# Side-chain substitutions in a minibinder against a DUF2283 protein

The starting design is an 82-residue minibinder that lays two helices against the strands of its target, a bacterial DUF2283 domain-containing protein.

Target sequence: MTPTVKYRSEDNAAYIRLSQQKIVDSAEVAPDVVFDYDAEGRIVGIELLDARRQLSPELLVEAA

Starting binder sequence: NEEEGEGEEERRKREKIERFFRVTVFRLAGENPSEEELLEAAFNFLKYIRKMGLIPDFKSEEEEREAAERVARMLKEELAAQ

The two are predicted to dock like this:
């Protein structure tokens, strides 16, 4: 699949989806950055809190 | 006063829990998750907030499963309201 980015301004949160696999674990790898993993330890997605600080405004407009 | 300080910390923990819950709902939106997938997401949500120190450890596996079932219902309800 092609990676996608979702953004919701009300929550200042974004989600980057990299895989259709089930999420079986999540870990905060840096402040406001959470990686979701599948059963094989591969990254399924990236959850971004405080997204306006971490992503370019251009991307946030495109992803909204 | 100790109560004021702890009150603010507890409020901040609740806000973080609520924020991650809303992000979880946001992530699942459009995925049409099954009941089983909702329960799995609920377990992952609880595991995450426990690892972050936002809630205490569960006393038993039964307590954790009961909490996960409640969270799964909450997720289902929020997704239906989308």
């Amino acid at each position: 699949m092609t990676p996608t980015v979702k953004y919701r301004s009300e929550d200042n949160a974004a989600y980057i989806r990299l895989s259709q696999q089930k999420i079986v674990d999540s870990a905060e790898v840096a402040p406001d950055v959470v990686f979701d993993y599948d059963a094989e330890g591969r990254i399924v997605g990236i959850e971004l809190l405080d997204a306006r600080r971490q992503l370019s405004p251009e991307l946030l407009v495109e992803a909204a | 006063n100790e109560e004021e300080g702890e009150g603010e910390e507890e409020r901040r923990k609740r806000e973080k829990i609520e924020r991650f819950f809303r992000v979880t709902v946001f992530r699942l939106a459009g995925e049409n998750p099954s009941e089983e997938e909702l329960l799995e997401a609920a377990f992952n949500f609880l595991k995450y907030i426990r690892k972050m120190g936002l809630i205490p450890d569960f006393k038993s596996e039964e307590e954790e499963r009961e909490a996960a079932e409640r969270v799964a219902r909450m997720l289902k309800e929020e997704l239906a309201a989308q």

On binder helix 1, Phe26 rests among the target's Lys6, Tyr7, Arg8, Ala14 and Tyr15, while Arg27 pairs with target Glu47. On helix 2, Asn44, Lys47 and Lys51 make polar contacts along target residues Val24 to Ser26. All structures and binding outcomes here are computed, not measured.

## Step 1: N44M

Binder Asn44 hydrogen-bonds to the target's Ser26 and Asp25 backbone. The thing to know about N44M is that it weakens the predicted interaction. The variant cannot be placed reliably on the target, probably because methionine cannot reproduce the amide's hydrogen bonds.

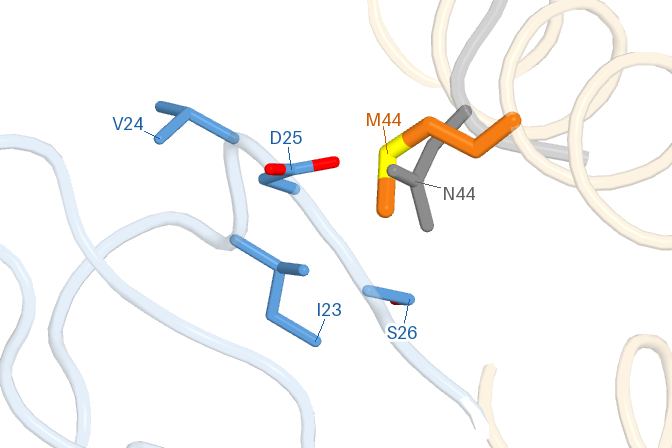
N44M beside target Asp25 and Ser26, with the old side chain gray, the new one orange and target residues blue. These views use one predicted model apiece and draw its polar contacts as dashes; the text goes by what most predictions agree on, which may be fewer bonds.

## Step 2: F20Y/R22N/A29Y/N44Q

Binder Phe20 grazes target Glu47, Arg22 pairs with target Asp11, and the Ala29 backbone bonds to target Lys6. Changing these along with Asn44 renders the modelled binder less sticky. No dependable complex emerges, and the blame cannot be apportioned.

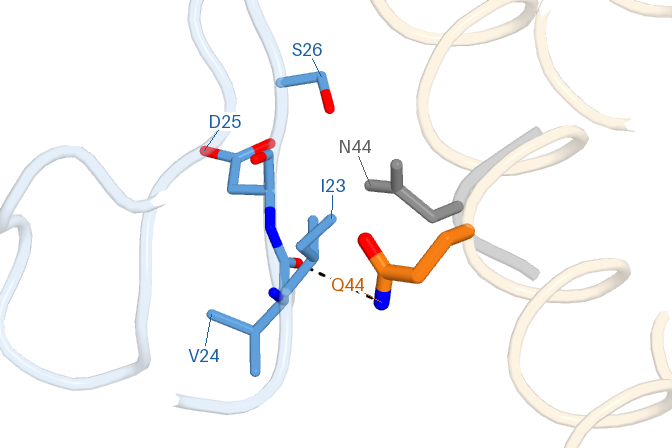
N44Q beside target residues Ile23 to Ser26.

## Step 3: F20A/E40I/N44Y/Q82V

Binder Phe20 and Asn44 now change alongside Glu40, which pairs with target Lys22, and Gln82, which brushes target Arg8. In summary, predicted binding heads downward. The placement is uncertain, though lost polar contacts on helix 2 may contribute.

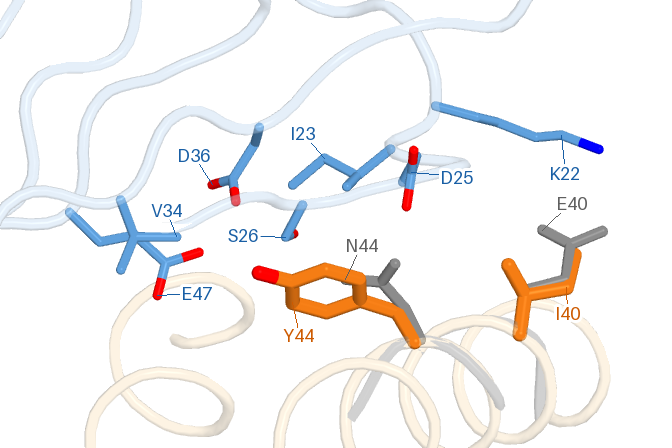
N44Y and E40I, laid onto the earlier design's pose, near target Lys22, Asp25 and Ser26.

## Step 4: F26R/E31Q/N44E/Y48L

Besides binder Phe26 and Asn44, this set replaces Glu31, a salt-bridge partner of target Arg17, and Tyr48, which lies against target Ser26 and Val34. The result is a looser predicted binder than the start. With no trustworthy arrangement and several contacts altered together, the cause stays open.

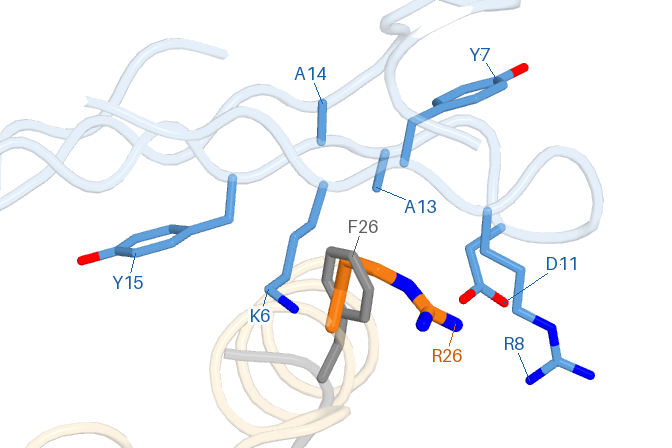
F26R among target Lys6, Tyr7, Arg8 and Tyr15.

## Step 5: R19Y/E31G/N44I/K51A

Binder Arg19 leans on target Leu49, and Lys51 engages target Asp25 and the Ser26 backbone. Both change with Glu31 and Asn44. Per the model, binding moves downward. No clear docking is found, plausibly because so many polar partners disappear at once.

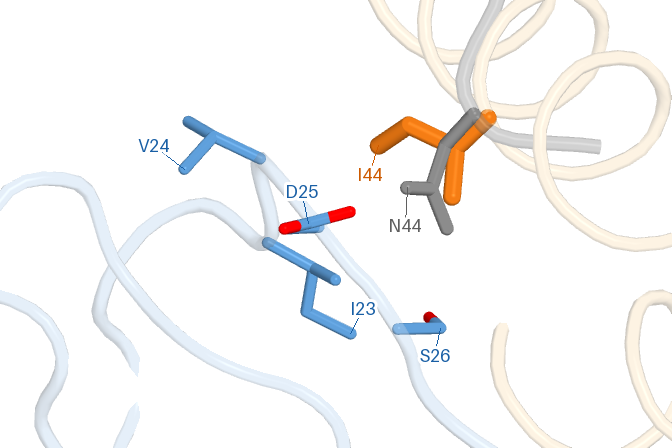
N44I beside target residues Ile23 to Ser26.

## Step 6: F26Y

Binder Phe26 sits between the target's Lys6 to Arg8 stretch and its Ala14 and Tyr15. If F26Y is introduced, the predicted verdict is impairment. The complex becomes uncertain after adding just a hydroxyl, suggesting little tolerance here for extra length or polarity.

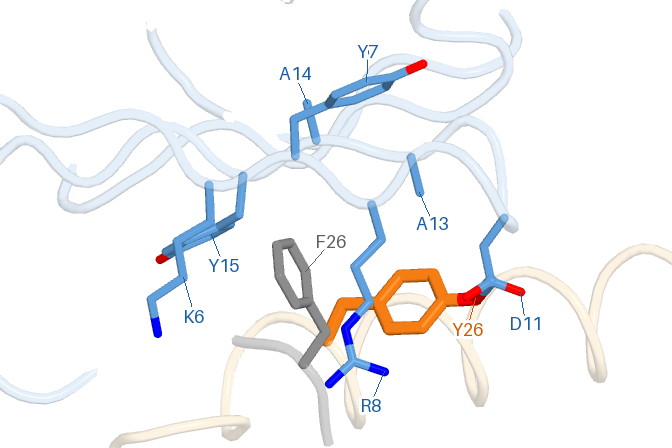
F26Y among target Lys6, Arg8, Ala14 and Tyr15.

## Step 7: R27M

Binder Arg27 lies against target Tyr15 and Ile23 and forms a salt bridge with target Glu47. R27M turns out to weaken the computed interaction. Its contacts cannot be read reliably, but methionine lacks the polar tip that this design may depend on.

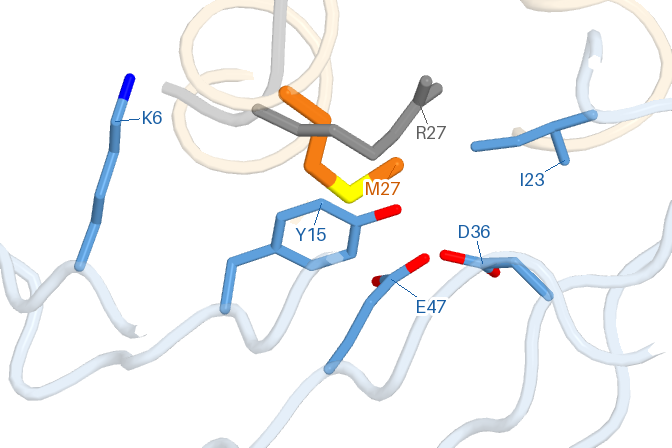
R27M near target Tyr15, Ile23 and Glu47.

## Step 8: E31K

Glu31, in the loop after binder helix 1, pairs with target Arg17. E31K makes the binder less sticky in the prediction. No convincing placement results, and turning attraction into repulsion is a likely reason.

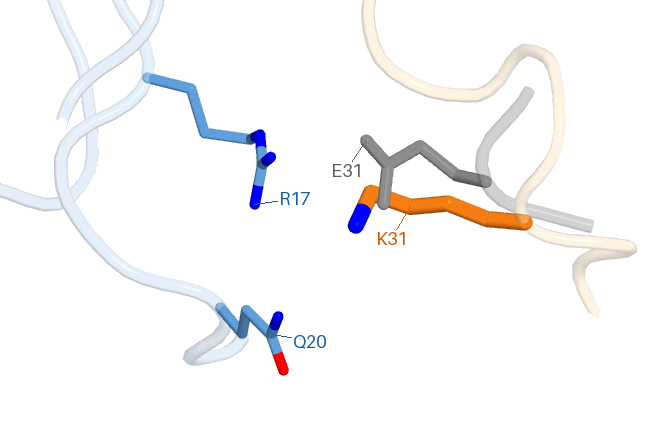
E31K near target Arg17 and Gln20.

## Step 9: F26E/M52N

This pair replaces binder Phe26, beside target Tyr7 and Tyr15, and Met52, which skims target Glu28. The direction for predicted binding is downward, with the geometry unresolved. A charge in place of the packed ring is the natural suspect, although it is not tested alone.

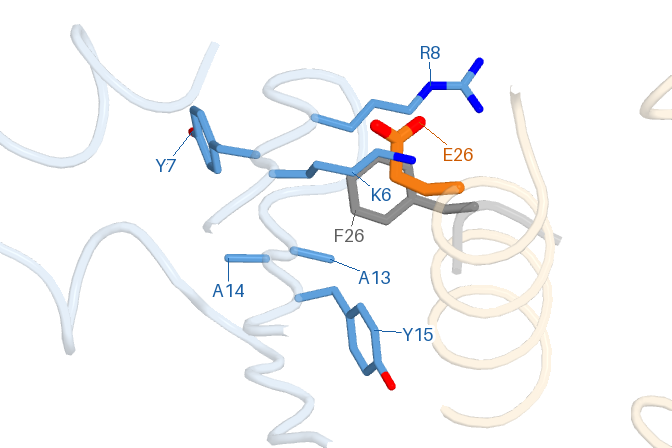
F26E among target Lys6, Tyr7, Arg8 and Tyr15.

## Step 10: N44D/K51Y

Binder Asn44 and Lys51 both engage target Asp25 and Ser26. With N44D/K51Y, the binder is expected to hold more loosely and has no well-defined position. Adding an acid and removing a base beside target Asp25 may be unfavorable. The start remains the best design so far.

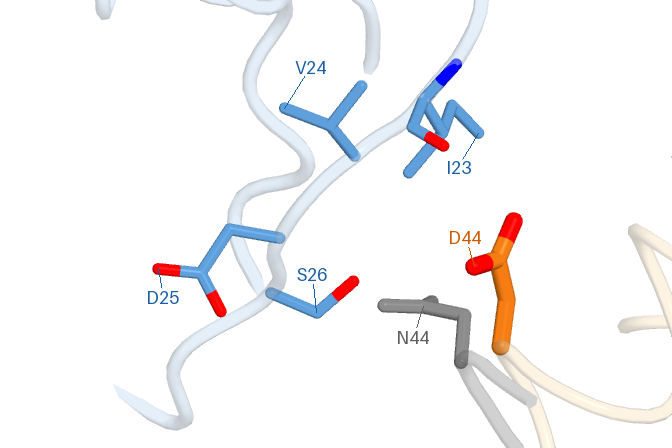
N44D beside target Asp25 and Ser26.

## Step 11: Y48K

Tyr48, on binder helix 2, rests on target Ser26 and Val34. Per the model, binding after Y48K moves sharply upward, and this becomes the best design so far.

Lys48 keeps that packing and takes over the salt bridge to target Glu47 from binder Arg27. On helix 1, Lys16 now pairs with target Glu28, and Phe20 settles onto target Val34 and Leu49, while binder Val23 leaves Leu49. Removing the bulky ring may let the helices seat better, so the new charge need not be the main cause.

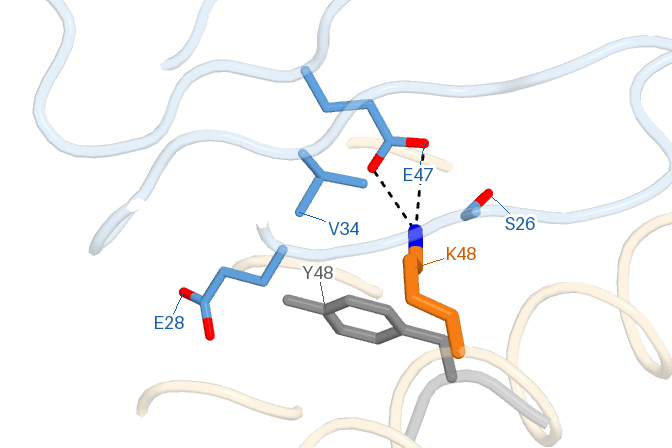
Y48K near target Ser26, Val34 and Glu47.

## Step 12: E31K/E40R

Binder Glu31 now only brushes target Lys6 and Arg17, while Glu40 still pairs with target Lys22. If both charges are reversed, the predicted verdict is severe impairment. Lys31 lands near target Arg17 and Arg40 against target Lys22, which points to repulsion at either or both sites.

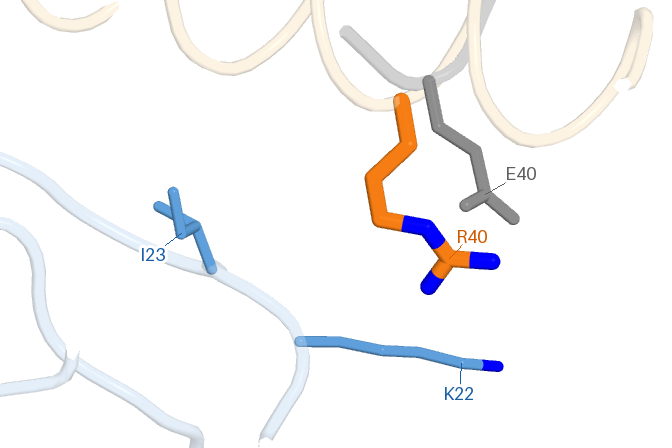
E40R beside target Lys22 and Ile23.

## Step 13: R19E

Arg19, on binder helix 1, contacts target Leu49. The point about R19E is that it weakens the modelled interaction. Glu19 keeps that contact and others appear, including binder Lys16 with target Asp32, so the contacts do not explain the decline.

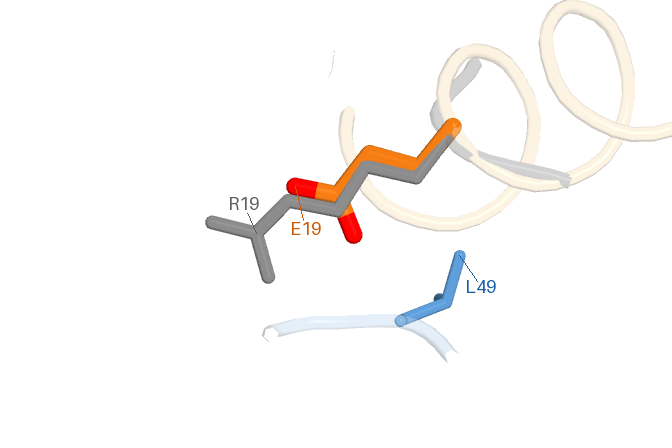
R19E beside target Leu49.

## Step 14: F20L/A29S

Binder Phe20 covers target Val34 and Leu49, and the Ala29 backbone bonds to target Lys6. F20L/A29S renders the modelled binder stickier, and both substitutions are carried forward.

Leu20 retains only the Leu49 contact, and Ser29 preserves the backbone bond. Leucine may fit this hydrophobic patch more comfortably, but neither substitution is isolated.

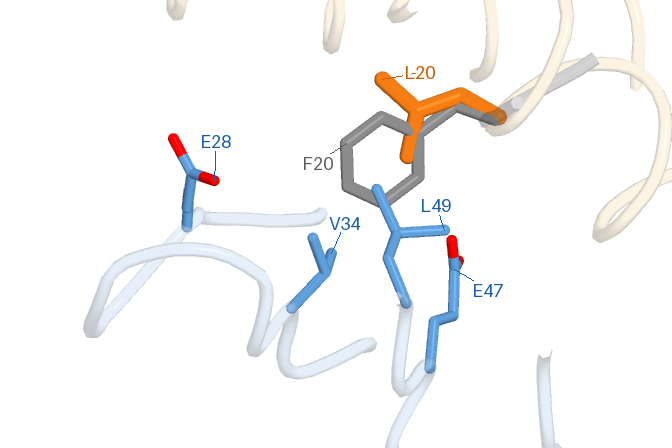
F20L near target Val34 and Leu49.

## Step 15: R27Y

Binder Arg27, now without its salt bridge, lies on target Tyr15 and Ile23. For R27Y, the direction of predicted binding is upward, making this the best design so far.

Tyr27 keeps those neighbors, adds packing and a backbone hydrogen bond with target Arg17, and bonds to the target's Ile23 backbone. Binder Ser29 loses its bond to target Lys6. A ring with a polar tip seems well suited to this mixed surface.

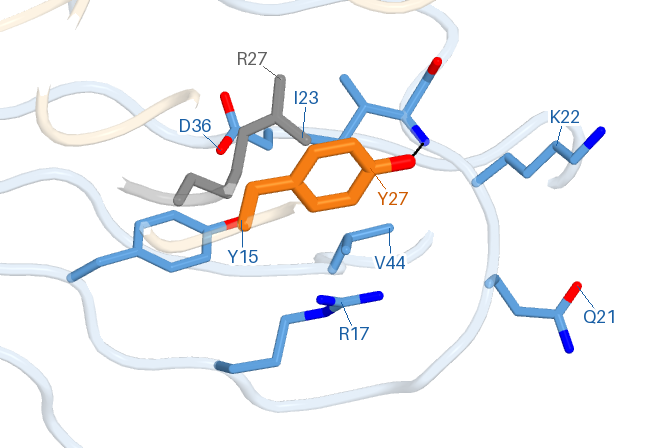
R27Y among target Tyr15, Arg17 and Ile23.

## Step 16: Y27A

Binder Tyr27 spans target Tyr15, Arg17 and Ile23. Y27A gives a far looser predicted binder than the best design so far. Alanine reaches only Tyr15, and binder Lys16 and Glu78 lose salt bridges elsewhere. The site apparently needs a large side chain.

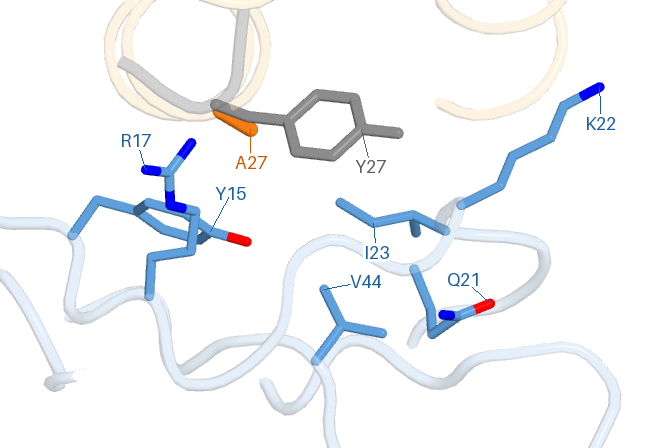
Y27A among target Tyr15, Arg17 and Ile23.

## Step 17: F26L/Y27R/S29A/F58P

Binder Phe26 contacts target Lys6 to Arg8 and Tyr15, while Tyr27 spans target Tyr15, Arg17 and Ile23. In the binder's loops, Ser29 grazes target Lys6 and Phe58 makes no lasting target contact. Per the model, binding moves upward with these four substitutions, and all are kept.

Leu26 gives up target Tyr15 but reaches Ala13 and Ala14. Binder Leu26, Arg27 and Ala29 all make backbone hydrogen bonds to target Lys6, which also pairs with binder Glu31. This grip may outweigh placing Arg27 near the like-charged target Arg17, but no single substitution can be credited.

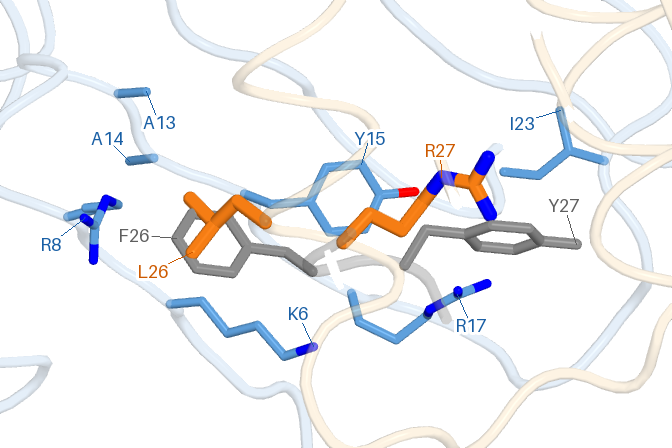
F26L and Y27R near target Lys6, Ala13, Ala14, Tyr15 and Arg17.

## Step 18: R19Y/L26E

Binder Arg19 touches target Leu49, and Leu26 nestles among target Lys6 to Arg8, Ala13 and Ala14. If R19Y/L26E is introduced, the predicted verdict is a large impairment.

Tyr19 keeps target Leu49 and adds Asn12 and Asp50. Glu26 pairs with target Arg8 but sheds most of leucine's packing and approaches the negative target Asp11. Those costs probably exceed the salt bridge's benefit, though Tyr19 may share the blame.

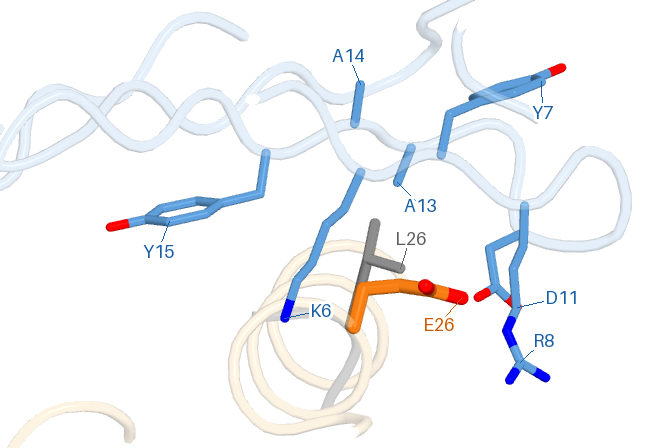
L26E near target Arg8, Asp11, Ala13 and Ala14.

## Step 19: K48N

Binder Lys48 lies against target Ser26 and pairs with target Glu47. The thing to know about K48N is that it leaves the predicted interaction about the same, so lysine stays.

Asn48 touches only Ser26, while binder Asn44 regains contacts with target Asp25 and Ser26. Either these compensate, or the salt bridge matters less than being rid of the original tyrosine.

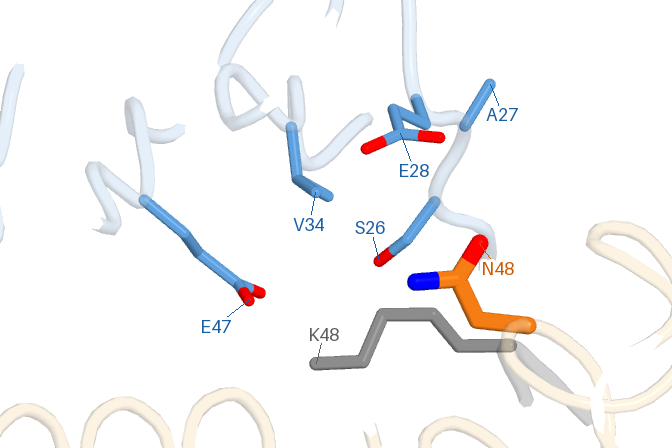
K48N near target Ser26, Val34 and Glu47.

## What this target wants from a binder

The best design overall comes from step 17. It differs from the start by F20L/F26L/Y48K/F58P and is predicted to bind far better.

Final binder sequence: NEEEGEGEEERRKREKIERLFRVTVLRLAGENPSEEELLEAAFNFLKKIRKMGLIPDPKSEEEEREAAERVARMLKEELAAQ

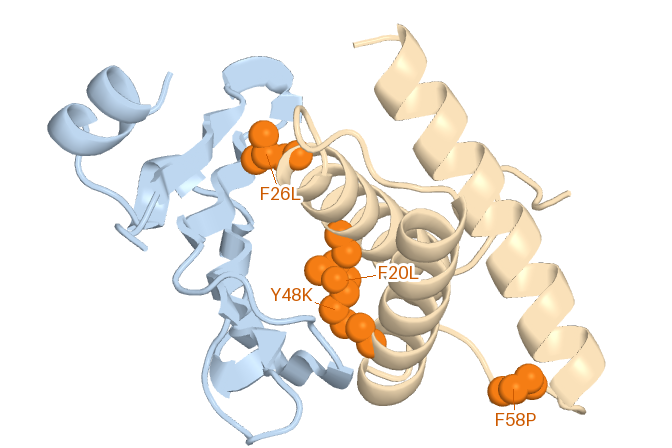
The final complex, with the target pale blue, the binder pale orange and side chains that differ from the start as orange spheres.

On binder helix 1, the predictions favor nonpolar side chains at position 20, against target Leu49, and position 26, between the target's Lys6 to Arg8 stretch and Ala14. Leucine serves at both, although each arrives with other substitutions. Position 27 favors a large side chain with a polar tip across target Tyr15 and Ile23: tyrosine wins the direct comparison, while arginine works in the final combination. The neighboring binder backbone holds target Lys6.

On binder helix 2, the predictions favor polar partners for target Ile23 to Ser26, supplied by Asn44, Lys47 and Lys51. Every variant replacing Asn44 fares worse, though only methionine is tested alone. At position 48, lysine is much preferred to tyrosine, and asparagine does about as well as lysine in the final background.

The predictions argue against tyrosine or charged residues at binder position 26, alanine or methionine at 27, and glutamate at 19. They also favor keeping binder Glu31 and Glu40 acidic, avoiding positive charges at those positions opposite the target's Lys6, Arg17 and Lys22.